# A minibinder against a Burkholderiaceae calcium-binding protein

The binder covered a surface of helices and neighbouring loops, bearing aromatic, aliphatic and charged side chains, on a calcium-binding protein from Burkholderiaceae (possibly one domain of it). All structures and binding effects described here were computed, not measured.

Target sequence: MEEQLSLPFKACVRKTMASSPLPAGEQVSVTALAHGDLCRVGIFVWARWGERDVVAPLAQLVPVASNKPTRVVVADWHYWYDQNYAF

Starting binder, 80 residues: SEFAAVLKRLKASMKRMVKALKSGKASNAELFRLKNEGPRLYAQLTSLPASEEEMRRFIKSAFRLARLVRKLDRQIAANQ

Structure prediction before any mutation:
């Protein structure tokens, strides 16, 4: 049974999104899944951005130098997300 | 709860996806039907109240669903 993000992982912001303050091209450290009502419109994560912690959609982020299971999980989520306009 | 009941249906749908993929004999019509069923059940779950634990299980199911949908699309392409 595999499904796992290995946290933390470094990621690059792939595009701007209205649900996030992160600009494209920034590097962040993803530290945790965000739980609760926010996940109802997609999967969100806590990301360390400089000295700040922000919540951002997982779909906004591309892993950098992470292990294969994390890259696969995030790639699968990008695939799903990119087919659903409602997010 | 209603959330748990719909989540159970999503998990059953994912089991059917696994079975279809393992058989190698599912038609593209069946693969497309499965590909549409999972996202519909997922959408229902996003509108229902859920406990913290139910939400954690939902996130795990969401990752698994994403993987299965990607595999269904690969099989559809391979059947062409």
């Amino acid at each position: 049974m595999e499904e796992q993000l290995s946290l933390p992982f470094k990621a690059c912001v792939r595009k701007t999104m209205a649900s996030s303050p992160l600009p494209a091209g920034e590097q962040v450290s993803v530290t945790a899944l965000a739980h609760g009502d926010l996940c109802r419109v997609g999967i969100f994560v806590w990301a360390r951005w400089g000295e700040r912690d922000v919540v951002a959609p997982l779909a906004q982020l591309v892993p950098v130098a992470s292990n294969k299971p994390t890259r696969v999980v995030v790639a699968d989520w990008h695939y799903w997300y990119d087919q659903n306009y409602a997010f | 709860s209603e959330f748990a009941a719909v989540l159970k249906r999503l998990k059953a749908s994912m089991k059917r996806m696994v079975k279809a993929l393992k058989s190698g004999k599912a038609s593209n019509a069946e693969l497309f039907r499965l590909k549409n069923e999972g996202p519909r059940l997922y959408a229902q779950l996003t509108s229902l109240p859920a406990s913290e634990e139910e939400m954690r299980r939902f996130i795990k199911s969401a990752f698994r669903l994403a993987r299965l949908v990607r595999k269904l699309d690969r099989q559809i392409a391979a059947n062409q």

The binder faced the target mainly with its second and third helices. Each candidate was made from the best design so far, called the baseline, and compared with it.

Candidate 1. Against the baseline, arginine 70 to lysine with aspartate 73 to serine likely lost on binding. In helix 3, Lys70 kept the salt bridge to target Asp76, and Ser73 kept the hydrogen bond to target Tyr79. Packing of position 70 on Asp76 and of position 73 on Tyr79 disappeared, suggesting that polar links alone were not enough.

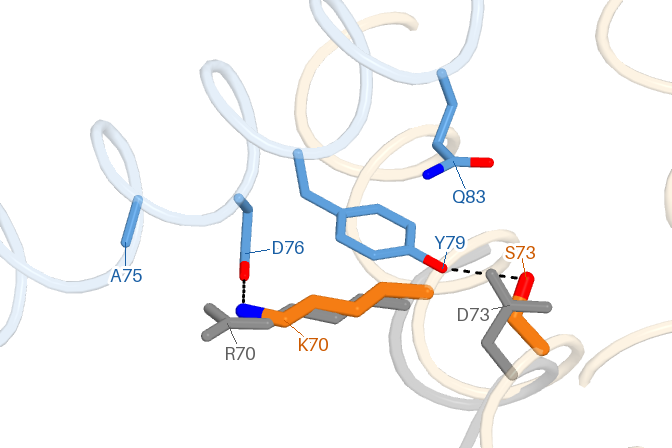
Arginine 70 to lysine and aspartate 73 to serine near target Asp76 and Tyr79, with old side chains gray, new ones orange and target residues blue. Only one of the repeated predictions is pictured each time, with dashes for its possible hydrogen bonds; the text counts only contacts that most of the models share.

Candidate 2. The binder bearing lysine 35 to phenylalanine, serine 47 to alanine and arginine 67 to proline was predicted to fall far short of the baseline. No reliable bound structure emerged. Lys35 and Ser47 had only grazed the target, whereas Arg67 had rested on its Asp76. Proline lacks a backbone amide hydrogen and may have disrupted helix 3, though it was not tested alone.

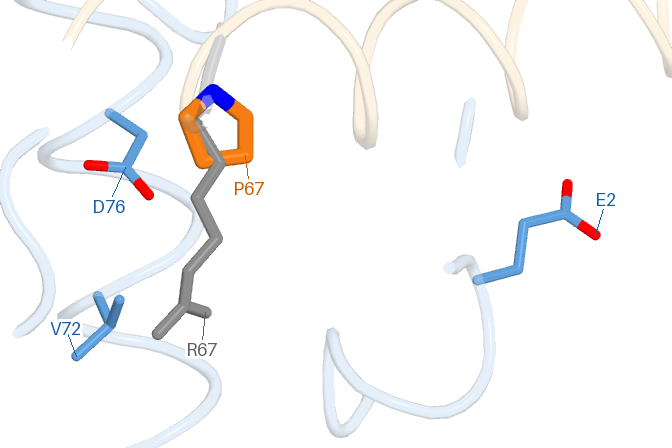
Arginine 67 to proline, with target Glu2, Val72 and Asp76.

Candidate 3. With methionine 14 to leucine, modelled binding was better, and this became the baseline. Neither residue at this helix 1 position touched the target consistently, and binder Phe63 even lost its contact with target Trp77. The contacts did not explain the gain, although leucine might have steadied the binder's fold.

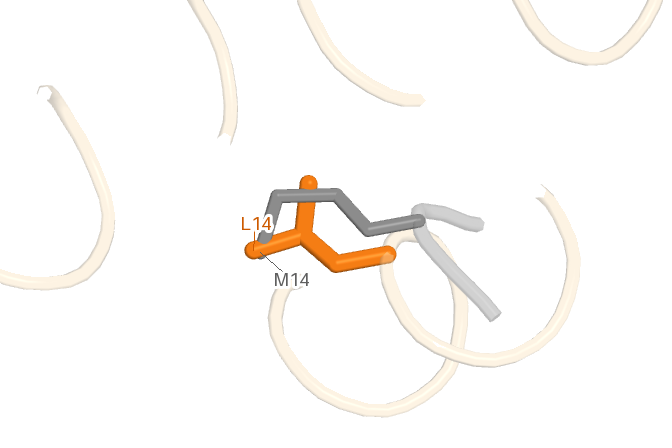
Methionine 14 to leucine, with no target residue near enough to be drawn.

Candidate 4. Together, proline 39 to isoleucine, tyrosine 42 to arginine and phenylalanine 63 to leucine amounted to a predicted setback. In helix 2, Ile39 added target Tyr85 to the existing Trp80 contact, and Arg42 still lay against Trp80. In helix 3, Leu63 touched target Trp77 but no longer reached Leu58. Removing two aromatic rings may have outweighed the new contacts.

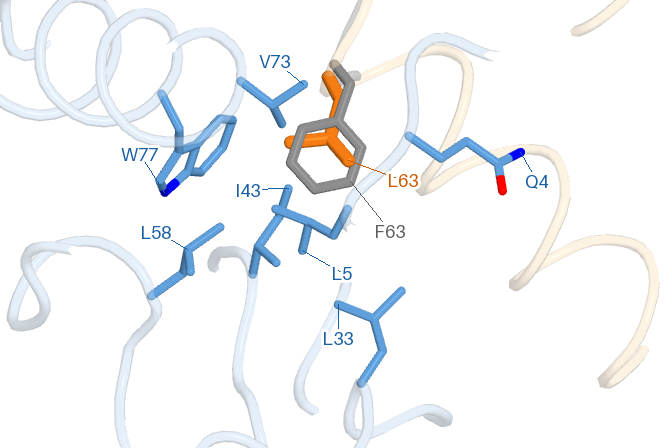
Phenylalanine 63 to leucine among target Ile43, Leu58, Val73 and Trp77.

Candidate 5. The computed effect of phenylalanine 63 to leucine with arginine 70 to histidine was negative. Leu63 retained target Ile43 and Val73 but again lost Leu58, consistent with poorer filling of a hydrophobic pocket. His70 stayed against target Tyr79 and replaced the Asp76 salt bridge with a hydrogen bond. Either edit could have been responsible.

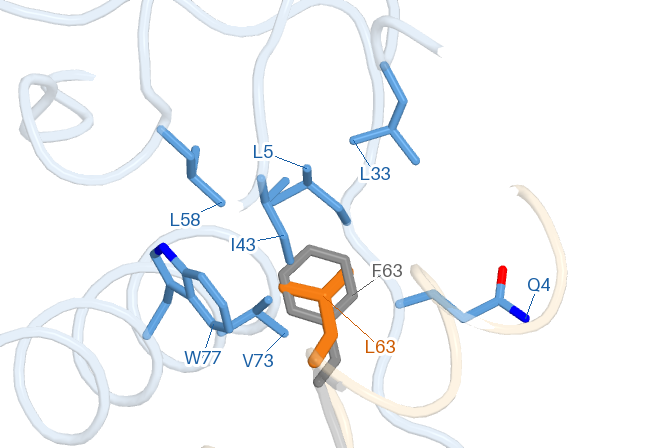
Phenylalanine 63 to leucine beside target Ile43, Leu58 and Val73.

Candidate 6. Introduced into the baseline, tyrosine 42 to phenylalanine, serine 47 to isoleucine and arginine 70 to asparagine greatly loosened predicted binding. Phe42 kept target Trp80 and added Phe87, while Ile47, like serine, only brushed target Arg40. Asn70 kept target Tyr79 but offered Asp76 a hydrogen bond in place of a salt bridge. These modest changes did not account for so large a loss.

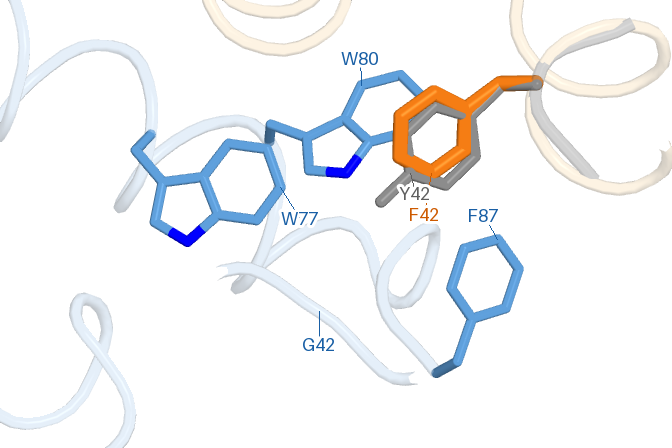
Tyrosine 42 to phenylalanine near target Trp77, Trp80 and Phe87.

Candidate 7. Against the baseline, proline 39 to isoleucine with methionine 55 to threonine likely won on binding, and both were carried forward. Ile39 spanned target Trp80 and Tyr85, where proline had met only Trp80. In helix 3, Met55 had skimmed target Gly36, Cys39 and Arg40, whereas the compact Thr55 settled against His35 and Arg40. Better packing at either site could have produced the gain.

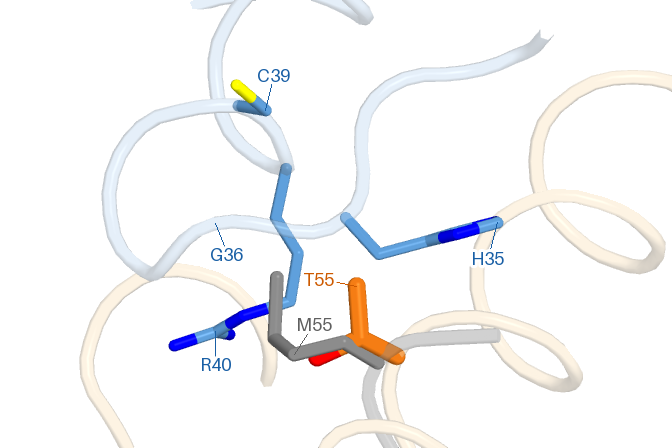
Methionine 55 to threonine beside target His35, Gly36, Cys39 and Arg40.

Candidate 8. The binder bearing tyrosine 42 to arginine and arginine 64 to valine performed far below the baseline in the model. Arg42 preserved a hydrogen bond to the backbone of target Val41 and contact with Trp80, but lost Trp77 and Ala86. A flexible, charged chain probably suited this aromatic patch less than a ring did. Position 64 hardly touched the target either way, although valine is a poor helix former.

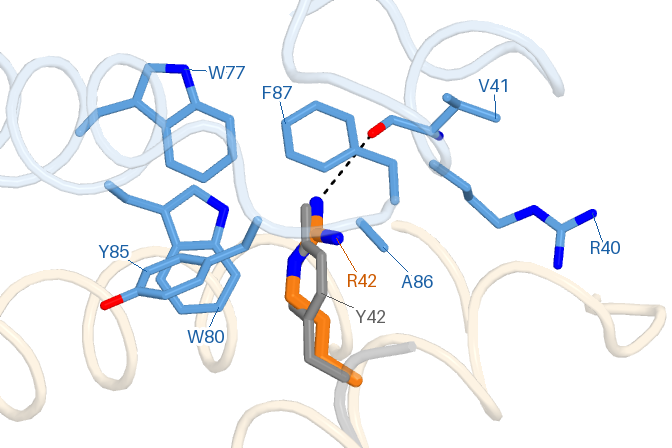
Tyrosine 42 to arginine near target Val41, Trp77, Trp80 and Ala86.

Candidate 9. With isoleucine 59 to glutamine, expected binding was worse. This helix 3 residue gave up packing on target Ile43 for hydrogen bonds to target His35 and the Ala34 backbone. Such bonds compete with water, and here they apparently failed to repay the lost hydrophobic contact.

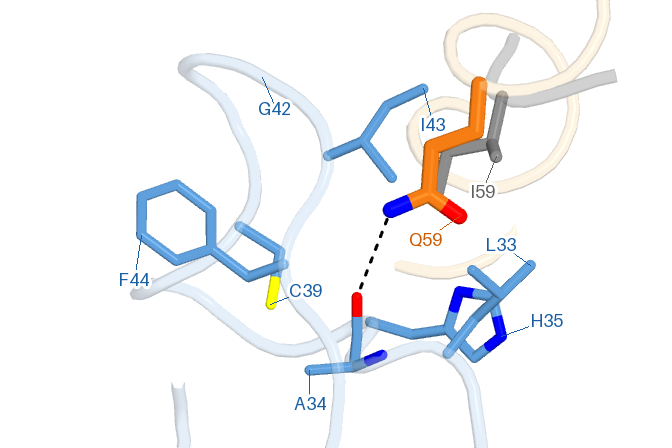
Isoleucine 59 to glutamine near target Ala34, His35 and Ile43.

Candidate 10. The pairing of phenylalanine 3 to histidine with phenylalanine 63 to leucine was a computed setback. In helix 1, His3 lost the contact that phenylalanine had made with target Arg40. Leu63 held target Ile43, Val73 and Trp77 but released Leu5 and Leu58, again suggesting that leucine was too small.

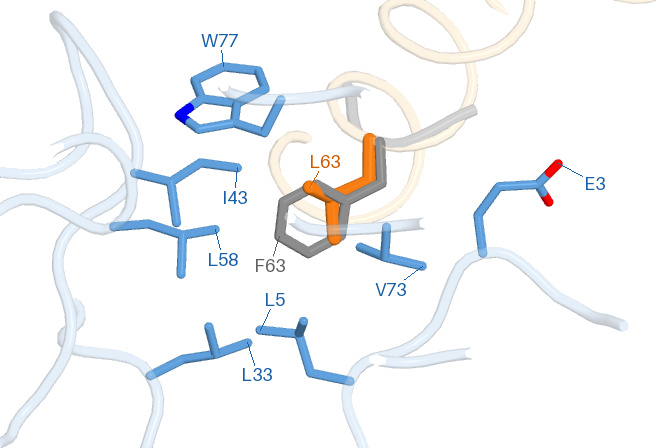
Phenylalanine 63 to leucine among target Leu5, Ile43, Leu58, Val73 and Trp77.

Candidate 11. The predicted effect of phenylalanine 58 to tyrosine with alanine 62 to arginine, both in helix 3, was negative. Tyr58 largely withdrew from target Arg40. Arg62 kept target Trp77 and formed hydrogen bonds to the target backbone at Cys39 and Gly42, but binder Phe63 lost Trp77. The long arginine may have crowded a space suited to alanine.

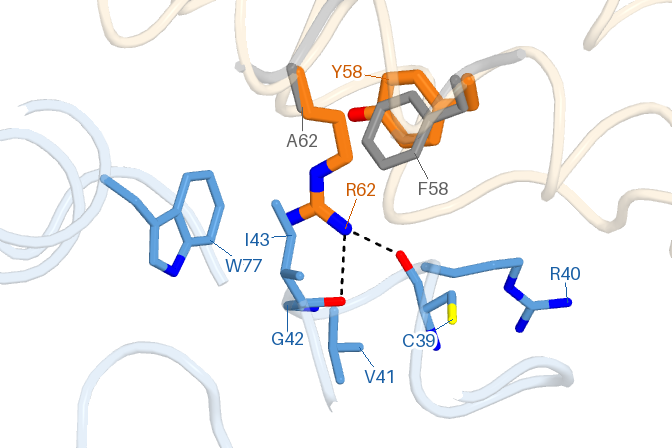
Alanine 62 to arginine and phenylalanine 58 to tyrosine near target Cys39, Arg40, Gly42 and Trp77.

Candidate 12. Built into the baseline, serine 47 to lysine, arginine 67 to alanine and arginine 70 to histidine tightened predicted binding, and all three were kept. Both arginines had formed salt bridges with target Asp76. Ala67 still packed on target Glu3 and Asp76, while His70 hydrogen-bonded to Asp76 and lay against Tyr79. Lys47 only grazed target Phe87, but binder Tyr42 and Ala43 now packed on it. The salt bridges thus seemed dispensable in this combination, although no single edit could be credited.

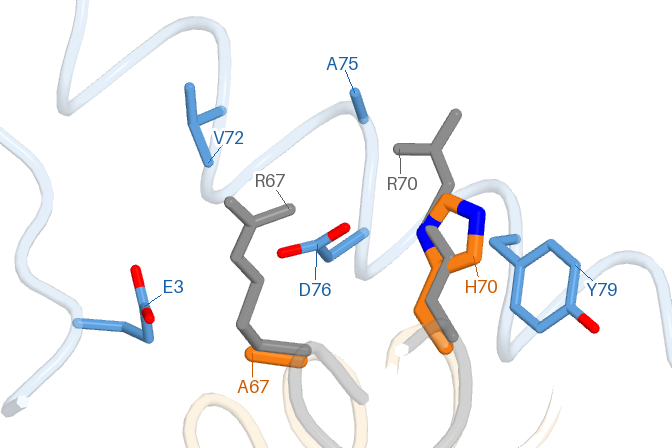
Arginine 67 to alanine and arginine 70 to histidine near target Glu3, Asp76 and Tyr79.

Candidate 13. Against the baseline, arginine 56 to lysine with alanine 66 to valine likely lost on binding. Both helix 3 positions kept their target partners: His35 for position 56, and Asp76, Trp77 and Trp80 for position 66. Binder Tyr42 and Ala43, however, left target Phe87. The branched valine may have shifted a closely fitted helix.

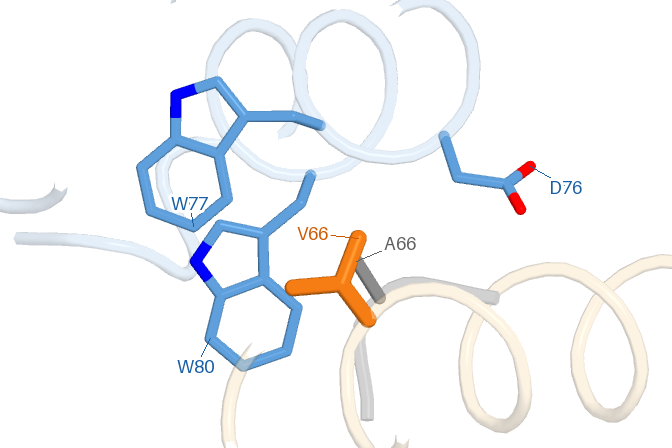
Alanine 66 to valine against target Asp76, Trp77 and Trp80.

Candidate 14. The binder bearing aspartate 73 to glutamate was predicted to underperform the baseline by a wide margin. Glu73 kept both the hydrogen bond and the packing with target Tyr79, and added a hydrogen bond to target Tyr85. Binder Tyr42 and Ala43 again lost target Phe87. The extra methylene may have disturbed the fit, but the contacts explained the size of the loss poorly.

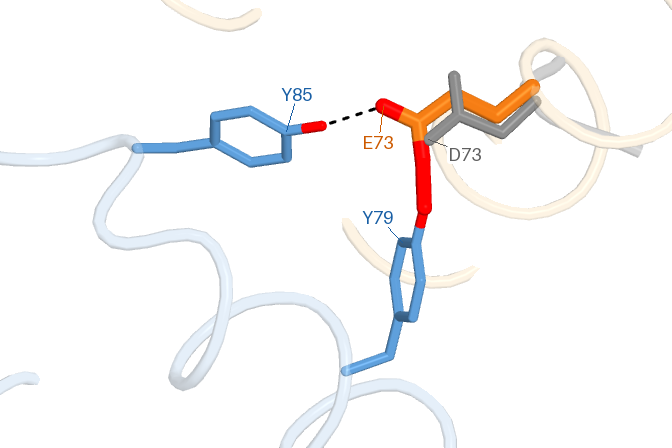
Aspartate 73 to glutamate with target Tyr79 and Tyr85.

Candidate 15. With threonine 55 to leucine, computed binding was worse. The side chain moved from target His35 to Gly36 and Cys39, both of which methionine had once skimmed. Binder Tyr42 also lost target Phe87, and binder Ala66 lost target Asp76. A small residue at 55 may have let helix 3 seat better.

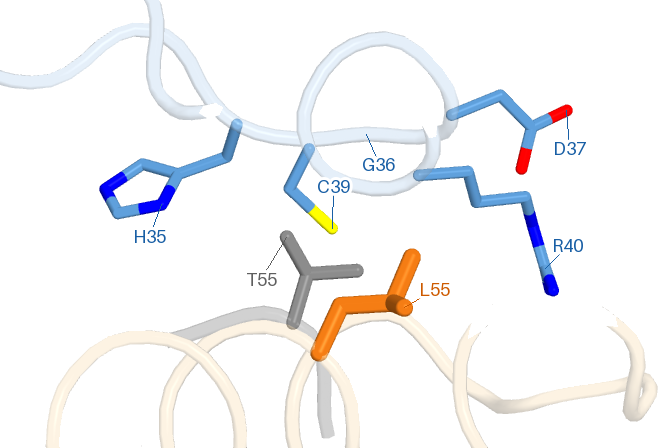
Threonine 55 to leucine beside target His35, Gly36 and Cys39.

Candidate 16. Combined, arginine 64 to isoleucine and histidine 70 to aspartate were a large predicted setback. The model found no dependable binding arrangement. Arg64 had been marginal to the interface, whereas His70 had engaged target Asp76 and Tyr79. Repulsion between Asp70 and target Asp76 was a plausible cause, though a branched residue at 64 had also accompanied the large loss in candidate 8.

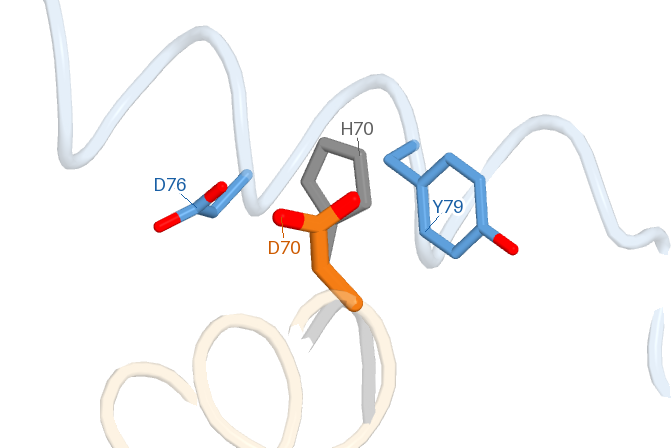
Histidine 70 to aspartate near target Asp76 and Tyr79, with the variant laid onto the earlier design's pose.

Candidate 17. The modelled effect of arginine 56 to lysine, isoleucine 59 to glutamine and phenylalanine 63 to leucine was negative. Lys56 kept target His35. Gln59 retained target Ile43 and hydrogen-bonded to His35 and the Ala34 backbone, but lost Leu33. Leu63 gained target Trp77 while losing Leu5 and Leu58. Thinner hydrophobic packing was again a likely explanation.

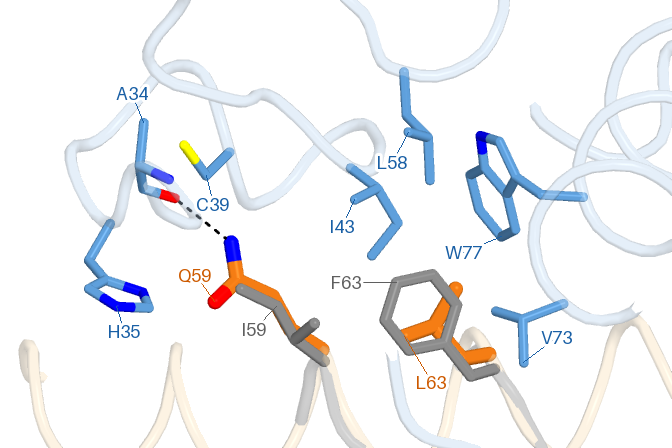
Phenylalanine 63 to leucine and isoleucine 59 to glutamine near target Ala34, His35, Ile43, Leu58, Val73 and Trp77.

Candidate 12 was the best design overall, carrying Leu14, Ile39, Lys47, Thr55, Ala67 and His70. Its interface was modelled with confidence, and it was predicted to bind far better than the start.

Final sequence: SEFAAVLKRLKASLKRMVKALKSGKASNAELFRLKNEGIRLYAQLTKLPASEEETRRFIKSAFRLAALVHKLDRQIAANQ

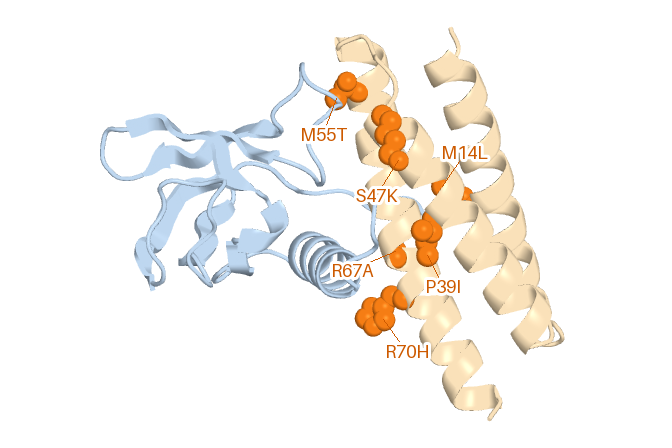
The final complex, with the target pale blue, the binder pale orange and side chains that differ from the start as orange spheres.

The predictions favored close hydrophobic packing by helices 2 and 3. The preferred arrangement placed Phe63 among target Leu5, Ile43, Leu58 and Val73, and the nonpolar Ile59 on target Leu33 and Ile43. Binder Ile39, Tyr42, Leu65 and Val69 surrounded target Trp80, with Tyr42 also reaching Trp77 and Phe87. Small residues appeared to suit the close approaches: Ala62 and Ala66 against target Trp77, and Thr55 beside target His35. At the polar edge, the predictions favored the short Asp73 against target Tyr79 and, alongside Ala67 and Lys47, a histidine at 70 hydrogen-bonded to target Asp76.

The clearest things to avoid, each tested alone, were glutamine at 59, glutamate at 73 and leucine at 55. Leucine at 63, arginine at 42 or 62, branched residues at 64 or 66, proline at 67 and aspartate at 70 were disfavored only in combination with other edits. Throughout, shape and nonpolar contact seemed to matter more to predicted binding than added hydrogen bonds or salt bridges.